The surface the binder covers is a helix lying beside the exposed edge of a β-sheet, together with the loop that joins them. It belongs to a BLUF domain-containing protein from Paracoccus.

Target sequence: MQLTRLIYASNHGGIKKEALDDILEESRRNNIRDDITGLLISSDEDFIQLIEGGRTVISNCFMRIMQDTRHRYINVLLTQGVDSRLFPKWSMRNVDVTNLKKDIIDKYWSKGAFDSQEMAHADIEALFLRFSDVR

Starting minibinder, 64 residues: MKYDHIQTAEYPKPEDPGERELFLDLVREIKKNYEELKKNIDAELEIEDTPEAIKVTLKLRKRR

Predicted starting complex, target first:
């Protein structure tokens, strides 16, 4: 296994666009340095993030997230060893939750915040696969 | 002892043993590094592997 993929959710408490832009700029800089790629889904109160890269840089990236007060109530959803990247051209792609299908939003954001309690692994993977350019 | 930052991440019981061990390997390596570098990083990493979830707690203190 050559690459590690980590998917997690966190609560940002309603950050504003400027704070989101700062997080994205910082993430992209760090990810270019470390050869990390990924996608961030953002909603009114939540982040759901996929990161992929070498084991050590993914581990260090997760610890930066643990130190960041803009990420609260962190839930890890999936950890995988993988052979190829889903987002090889993206240091961090940002997608707003409104780009998801409405039935997915209604199911997993039904009370206004992301709730993964009933998500199977396939549902977690499917959340990101639709945005991948890789076939 | 007072902490400037306490953060807990939860990983509800990973169904795949490979996923579980991969995640544990990631966080155990960091914990070992913190213990070896304690004088330079004032941080503690606690790992709880319970039947219901893996819980990782990071506690940070300002250095004085």
């Amino acid at each position: 296994m050559q690459l590690t993929r980590l998917i997690y959710a966190s609560n940002h408490g309603g950050i504003k666009k400027e704070a989101l832009d700062d997080i994205l700029e910082e993430s992209r800089r760090n990810n270019i340095r470390d050869d990390i790629t990924g996608l961030l889904i953002s909603s009114d109160e939540d982040f759901i993030q996929l990161i992929e890269g070498g084991r050590t840089v993914i581990s260090n990236c997760f610890m930066r997230i643990m130190q960041d007060t803009r990420h609260r109530y962190i839930n890890v959803l999936l950890t995988q060893g993988v052979d190829s990247r889903l987002f090889p051209k993206w240091s961090m792609r940002n997608v707003d939750v409104t780009n998801l299908k409405k039935d997915i939003i209604d199911k997993y954001w039904s009370k206004g915040a992301f709730d993964s309690q009933e998500m199977a692994h396939a549902d977690i993977e499917a959340l990101f696969l639709r945005f991948s350019d890789v076939r | 002892m007072k902490y400037d930052h306490i953060q807990t991440a939860e990983y509800p019981k990973p169904e795949d043993p490979g996923e579980r061990e991969l995640f544990l390997d990631l966080v155990r390596e960091i914990k070992k590094n913190y213990e070896e570098l304690k004088k330079n990083i004032d941080a503690e990493l606690e790992i709880e592997d319970t039947p219901e979830a893996i819980k990782v707690t990071l506690k940070l203190r300002k250095r004085r």

The binder's first strand pairs with the target's sheet edge at I74 and V76, while its helix and third strand cover the target helix from R55 to Q67. All structures and binding effects here come from computation rather than experiment. Each round introduces binder mutations into the running best, which changes only when a variant improves on it.

Round 1 makes Q7I, E19I and L60S, and predicted engagement of the target wanes sharply. On the first strand, Q7 hydrogen-bonds to the backbone of target H71; on the helix, E19 bonds to target H121; on the third strand, L60 rests against target Q67. Isoleucine side chains cannot make those bonds, and serine offers little packing. The variant has no reliable pose, so these causes remain guesses.

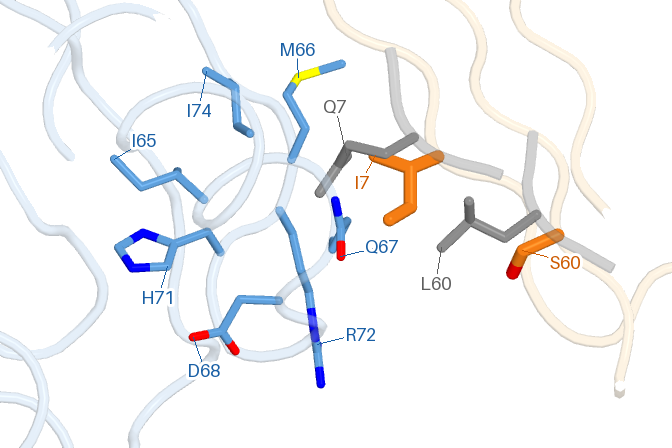
Q7I and L60S overlaid on the earlier pose near target M66, Q67 and H71, with old side chains gray, new ones orange and target residues blue. The close-ups each come from a single predicted structure, whose polar contacts are dashed; the description keeps to bonds found in a majority of the models.

In round 2, the Q7Y, E19Y, Y34M variant is predicted to engage far less strongly than the running best. The same polar side chains go, along with the helix tyrosine that touches target M63. Again the binder cannot be placed with confidence, and no single mutation can be blamed.

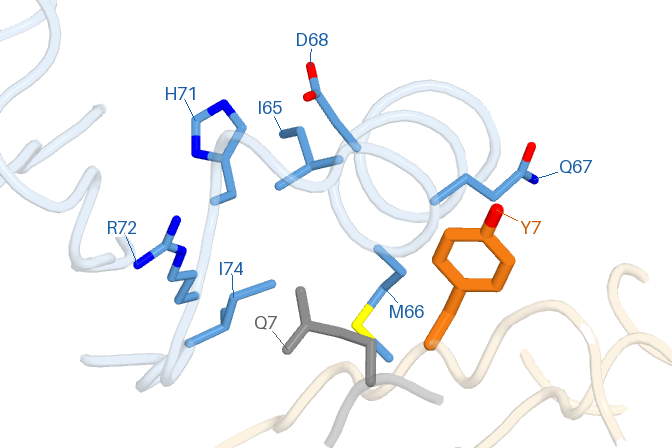
Q7Y overlaid on the earlier pose, near target M66, H71 and I74.

Round 3 pairs E29D with V56L, and the expected effect on affinity is beneficial. On the helix, the shorter D29 keeps the salt bridge to target R55 and adds contact with target S59. On the third strand, L56 reaches target M66, which valine only grazes. Binder Q7 also gains bonds to the target backbone at M66 and Y73, suggesting a closer fit. Both mutations are carried forward.

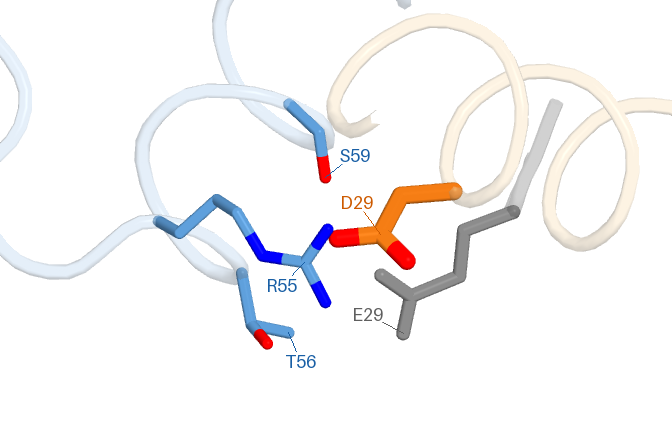
E29D beside target R55, T56 and S59.

Round 4 brings Q7N and N33H, and modelled binding moves upward. N7 gives up glutamine's packing but still bonds to the backbone of target M66, H71 and Y73, so the shorter amide appears to suit this loop. On the helix, H33 trades a hydrogen bond to target N60 for packing against it, and stays on target M63. Both mutations are kept, and either could account for the gain.

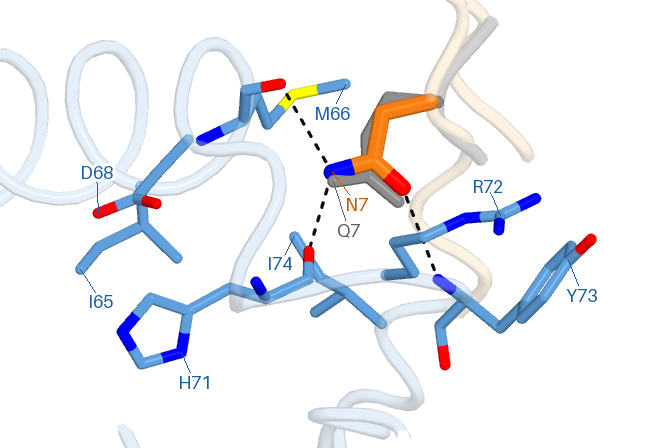
Q7N beside target M66, H71 and Y73.

With A9I, L22Y and Y34L in round 5, predicted engagement weakens. Binder positions 9 and 34 keep their partners. On the helix, Y22 leaves target T79 and bonds to target Q2, while binder F23 loses target L6 and binder L56 loses target M66. The added bulk at 9 or 22 may lift neighbouring side chains off the surface.

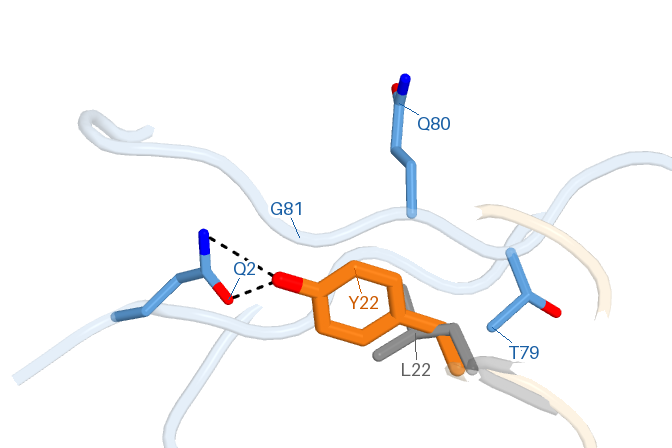
L22Y among target Q2, T79, Q80 and G81.

The N7G, L26Y variant of round 6 is computed to engage much less strongly than the running best. Glycine has no side chain to bond to the target loop, and Y26, on the helix, gives up leucine's seat among target T4, R55 and S59. The binder adopts a different pose, plausibly because both anchors are disturbed at once.

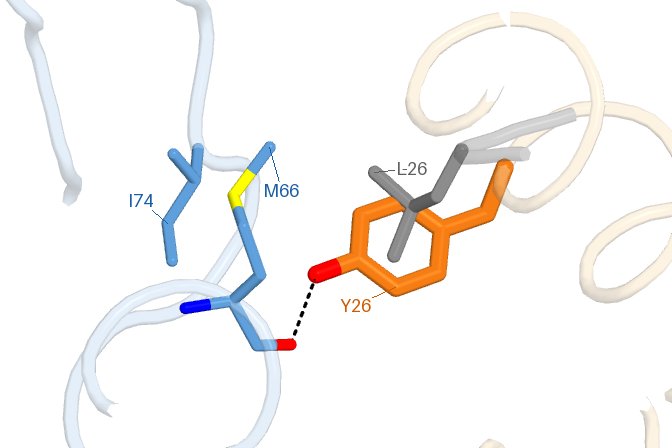
L26Y near target M66 and I74, with the old binder overlaid on the new pose.

Round 7 combines L22H, L26W and H33M, all on the helix, and the expected effect on affinity is strongly detrimental. H22 keeps target Q80 but loses T79, and W26 lies against target F62 and V76 instead of leucine's partners. M33 still covers target N60 and M63. Binder F23 loses target L6 and V76, which suggests crowding by the tryptophan.

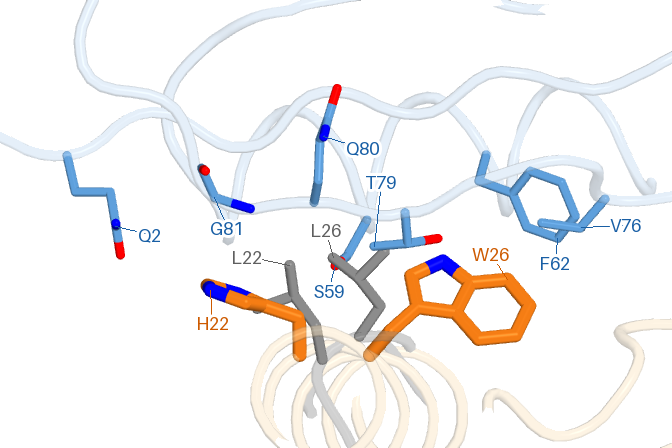
L26W and L22H near target F62, V76, T79 and Q80.

After N7G, L22Y and L56M in round 8, modelled binding moves downward. Y22 gains a hydrogen bond to target T4, but binder L26 loses its contact there. The bonds from N7 to the target loop vanish, and M56 only brushes target M66. The new bond apparently cannot repay these losses.

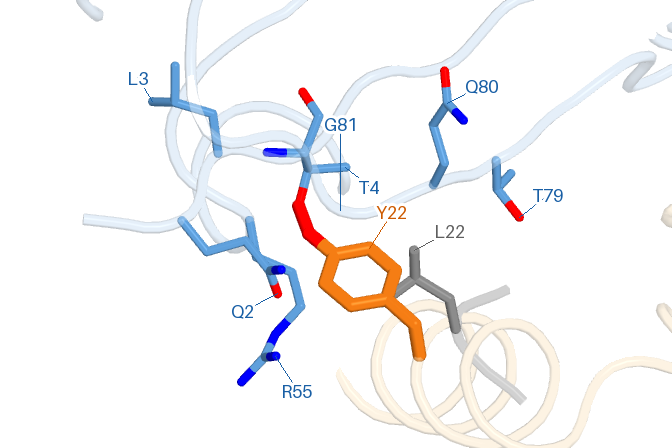
L22Y beside target T4, Q80 and G81.

Round 9 makes E10I and E15D, and predicted engagement persists essentially unchanged. Binder position 10 pairs with target I74 and V76 through its backbone, which isoleucine does equally well. New packing on target N75 comes with losses at binder Y11 and F23. Loop residue 15 has no lasting target contact in either form.

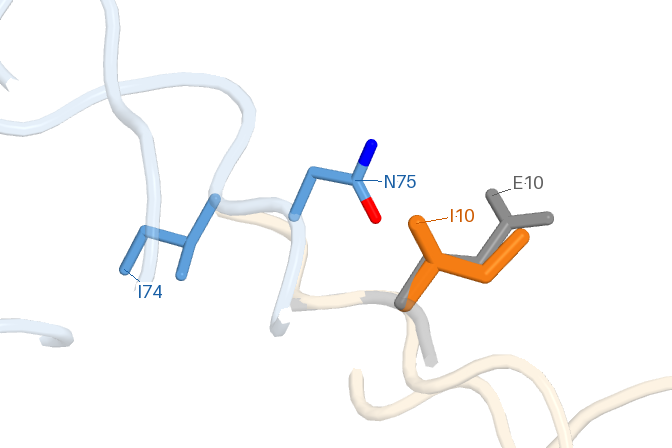
E10I next to target I74 and N75.

In round 10, the N7F, L26T, H33V variant is predicted to bind far more weakly than the running best, and no dependable pose emerges. A phenyl ring cannot reproduce the hydrogen bonds of N7. Threonine and valine are smaller than the residues they replace and, being β-branched, sit poorly in helices, so all three mutations may contribute.

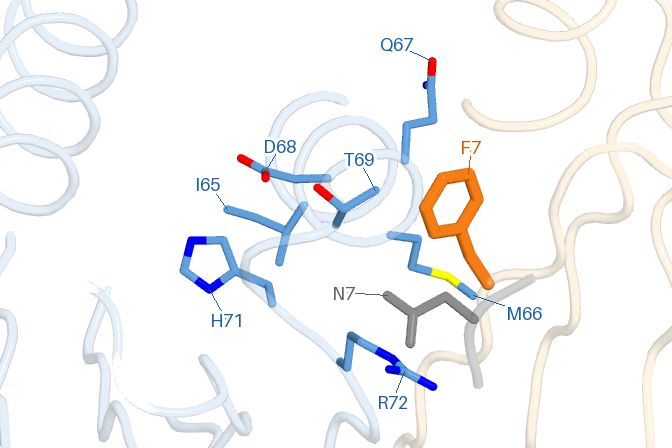
N7F overlaid on the earlier pose, near target M66, D68 and H71.

Round 11 introduces E10N, E19D and D42P, and the expected effect on affinity is favorable. N10 keeps the strand pairing and adds a hydrogen bond to target N75. Residue 19 moves from target L78 and H121 to T79 and Q80, and bonds to the backbone of target G81. The loop residue at 42 makes no persistent target contact before or after. The new polar bonds are a plausible explanation, and all three mutations are carried forward.

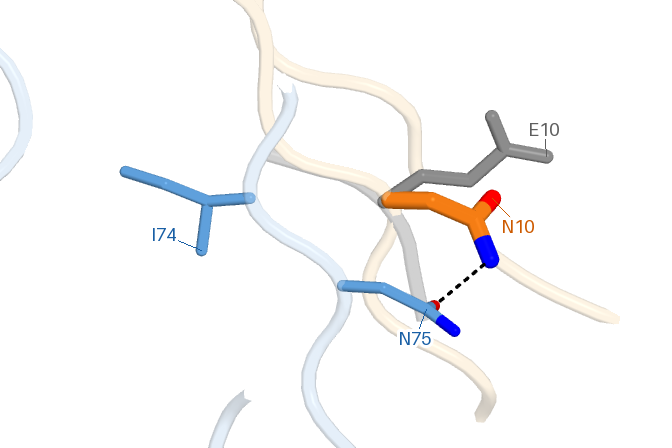
E10N next to target I74 and N75.

With I30Y and L58Q in round 12, modelled binding moves steeply downward. In the running best, helix residue I30 touches target F62, and third-strand L58 lies across target M63, M66 and Q67. The variant gives no trustworthy pose, but a bulky ring and a polar amide probably fit this largely hydrophobic patch badly.

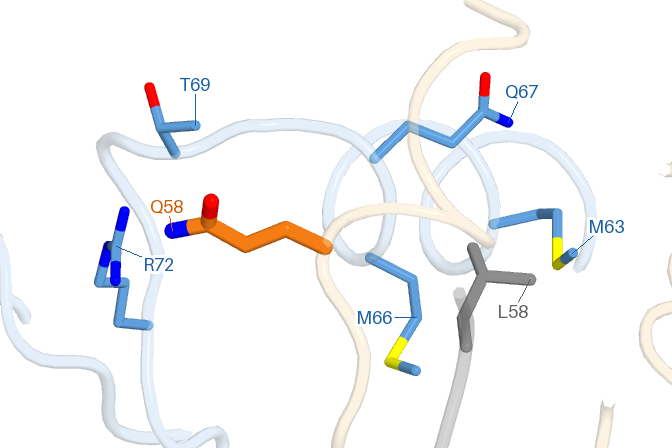
L58Q overlaid on the earlier pose, near target M63, M66 and Q67.

Round 13 makes N7L, A9M and H33T, and predicted engagement falls greatly. L7 nestles against the target loop but forms none of asparagine's bonds to its backbone. M9 extends to target V76, while T33 loses target S59 and binder L58 loses target M63. Extra hydrophobic contact seems a poor substitute for well-placed hydrogen bonds.

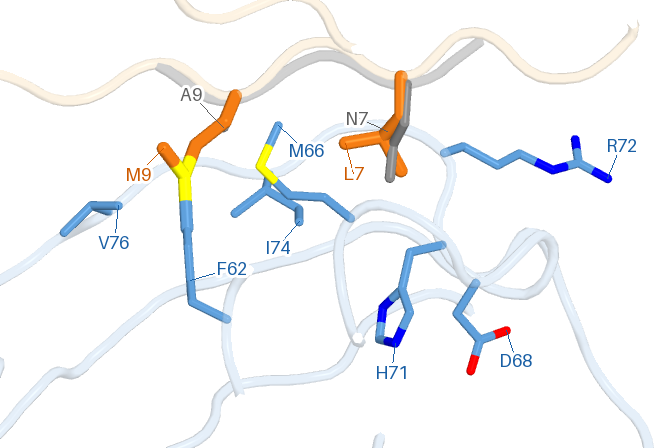
N7L and A9M near target F62, M66, H71 and I74.

The N10I, Y11I variant of round 14 is expected to engage about as strongly as the running best. Hydrogen bonds to target N75 and T79 disappear, but the strand pairing survives, and I11 touches target F62 as well as V76. That packing may offset the loss.

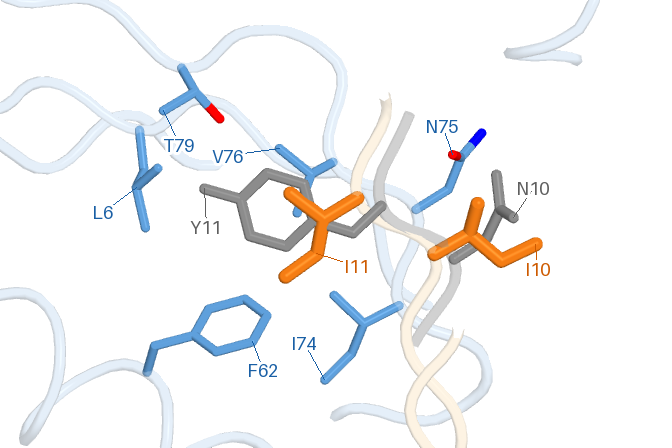
N10I and Y11I near target F62, N75, V76 and T79.

For N7S and N10T in round 15, the expected effect on affinity is detrimental. Serine still bonds to the backbone of target M66 but seems too short to span to H71 and Y73. T10 keeps the strand pairing without the bond to target N75, and binder D19 loses target Q80 and G81.

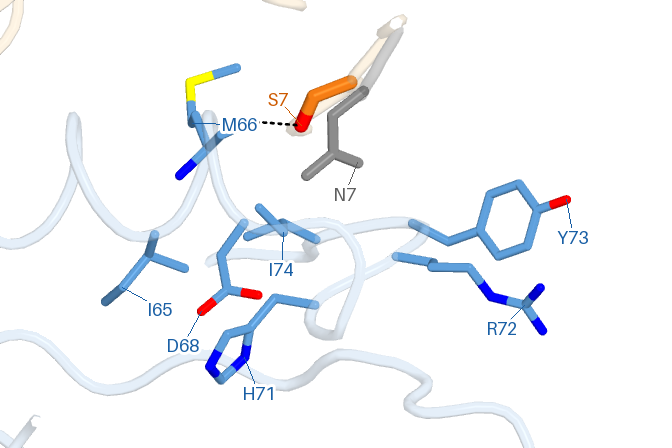
N7S beside target M66, H71 and Y73.

Round 16 makes L22I and L37F, both on the helix, and modelled binding moves downward. L22 contacts target T4, R55, T79 and Q80, whereas its isomer keeps only T79. F37 rests on target Q67 just as leucine does. The contacts point to side-chain shape at 22, although that mutation is not tested alone.

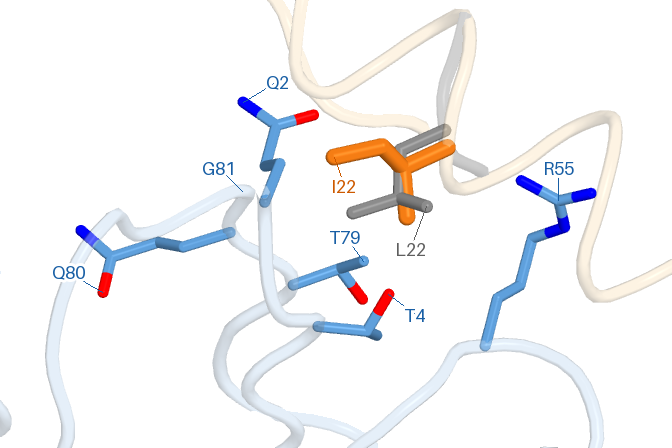
L22I among target T4, R55, T79 and Q80.

The overall best is the round 11 design, carrying Q7N, E10N, E19D, E29D, N33H, D42P and V56L. It is predicted to bind far better than the start, with a confidently modelled interface.

Final sequence: MKYDHINTANYPKPEDPGDRELFLDLVRDIKKHYEELKKNIPAELEIEDTPEAIKLTLKLRKRR

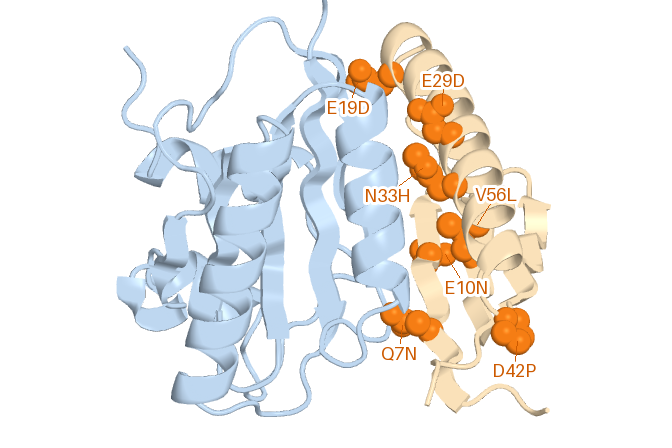
The whole final complex, with the target pale blue, the binder pale orange and side chains that differ from the start as orange spheres.

What does this target want? Since every mutation comes with others, these preferences are inferences. The predictions favor a first strand paired with target I74 and V76, with asparagine at binder position 7 bonding to the backbone of target M66, H71 and Y73. They favor keeping the small alanine at 9, while positions 10 and 11 tolerate isoleucine.

Along the binder helix, they favor leucines at 22 and 26 against target T4 and R55, aspartate at 19 by target G81, aspartate at 29 for the salt bridge to target R55, and histidine at 33 over target N60 and M63. Aliphatic I30 and L58 cover the target's F62, M63 and M66 patch. The changes to avoid, as modelled, are removing the amide at 7, enlarging 9, putting rings or β-branched residues at 22 or 26, and bringing bulk and polarity onto that hydrophobic patch.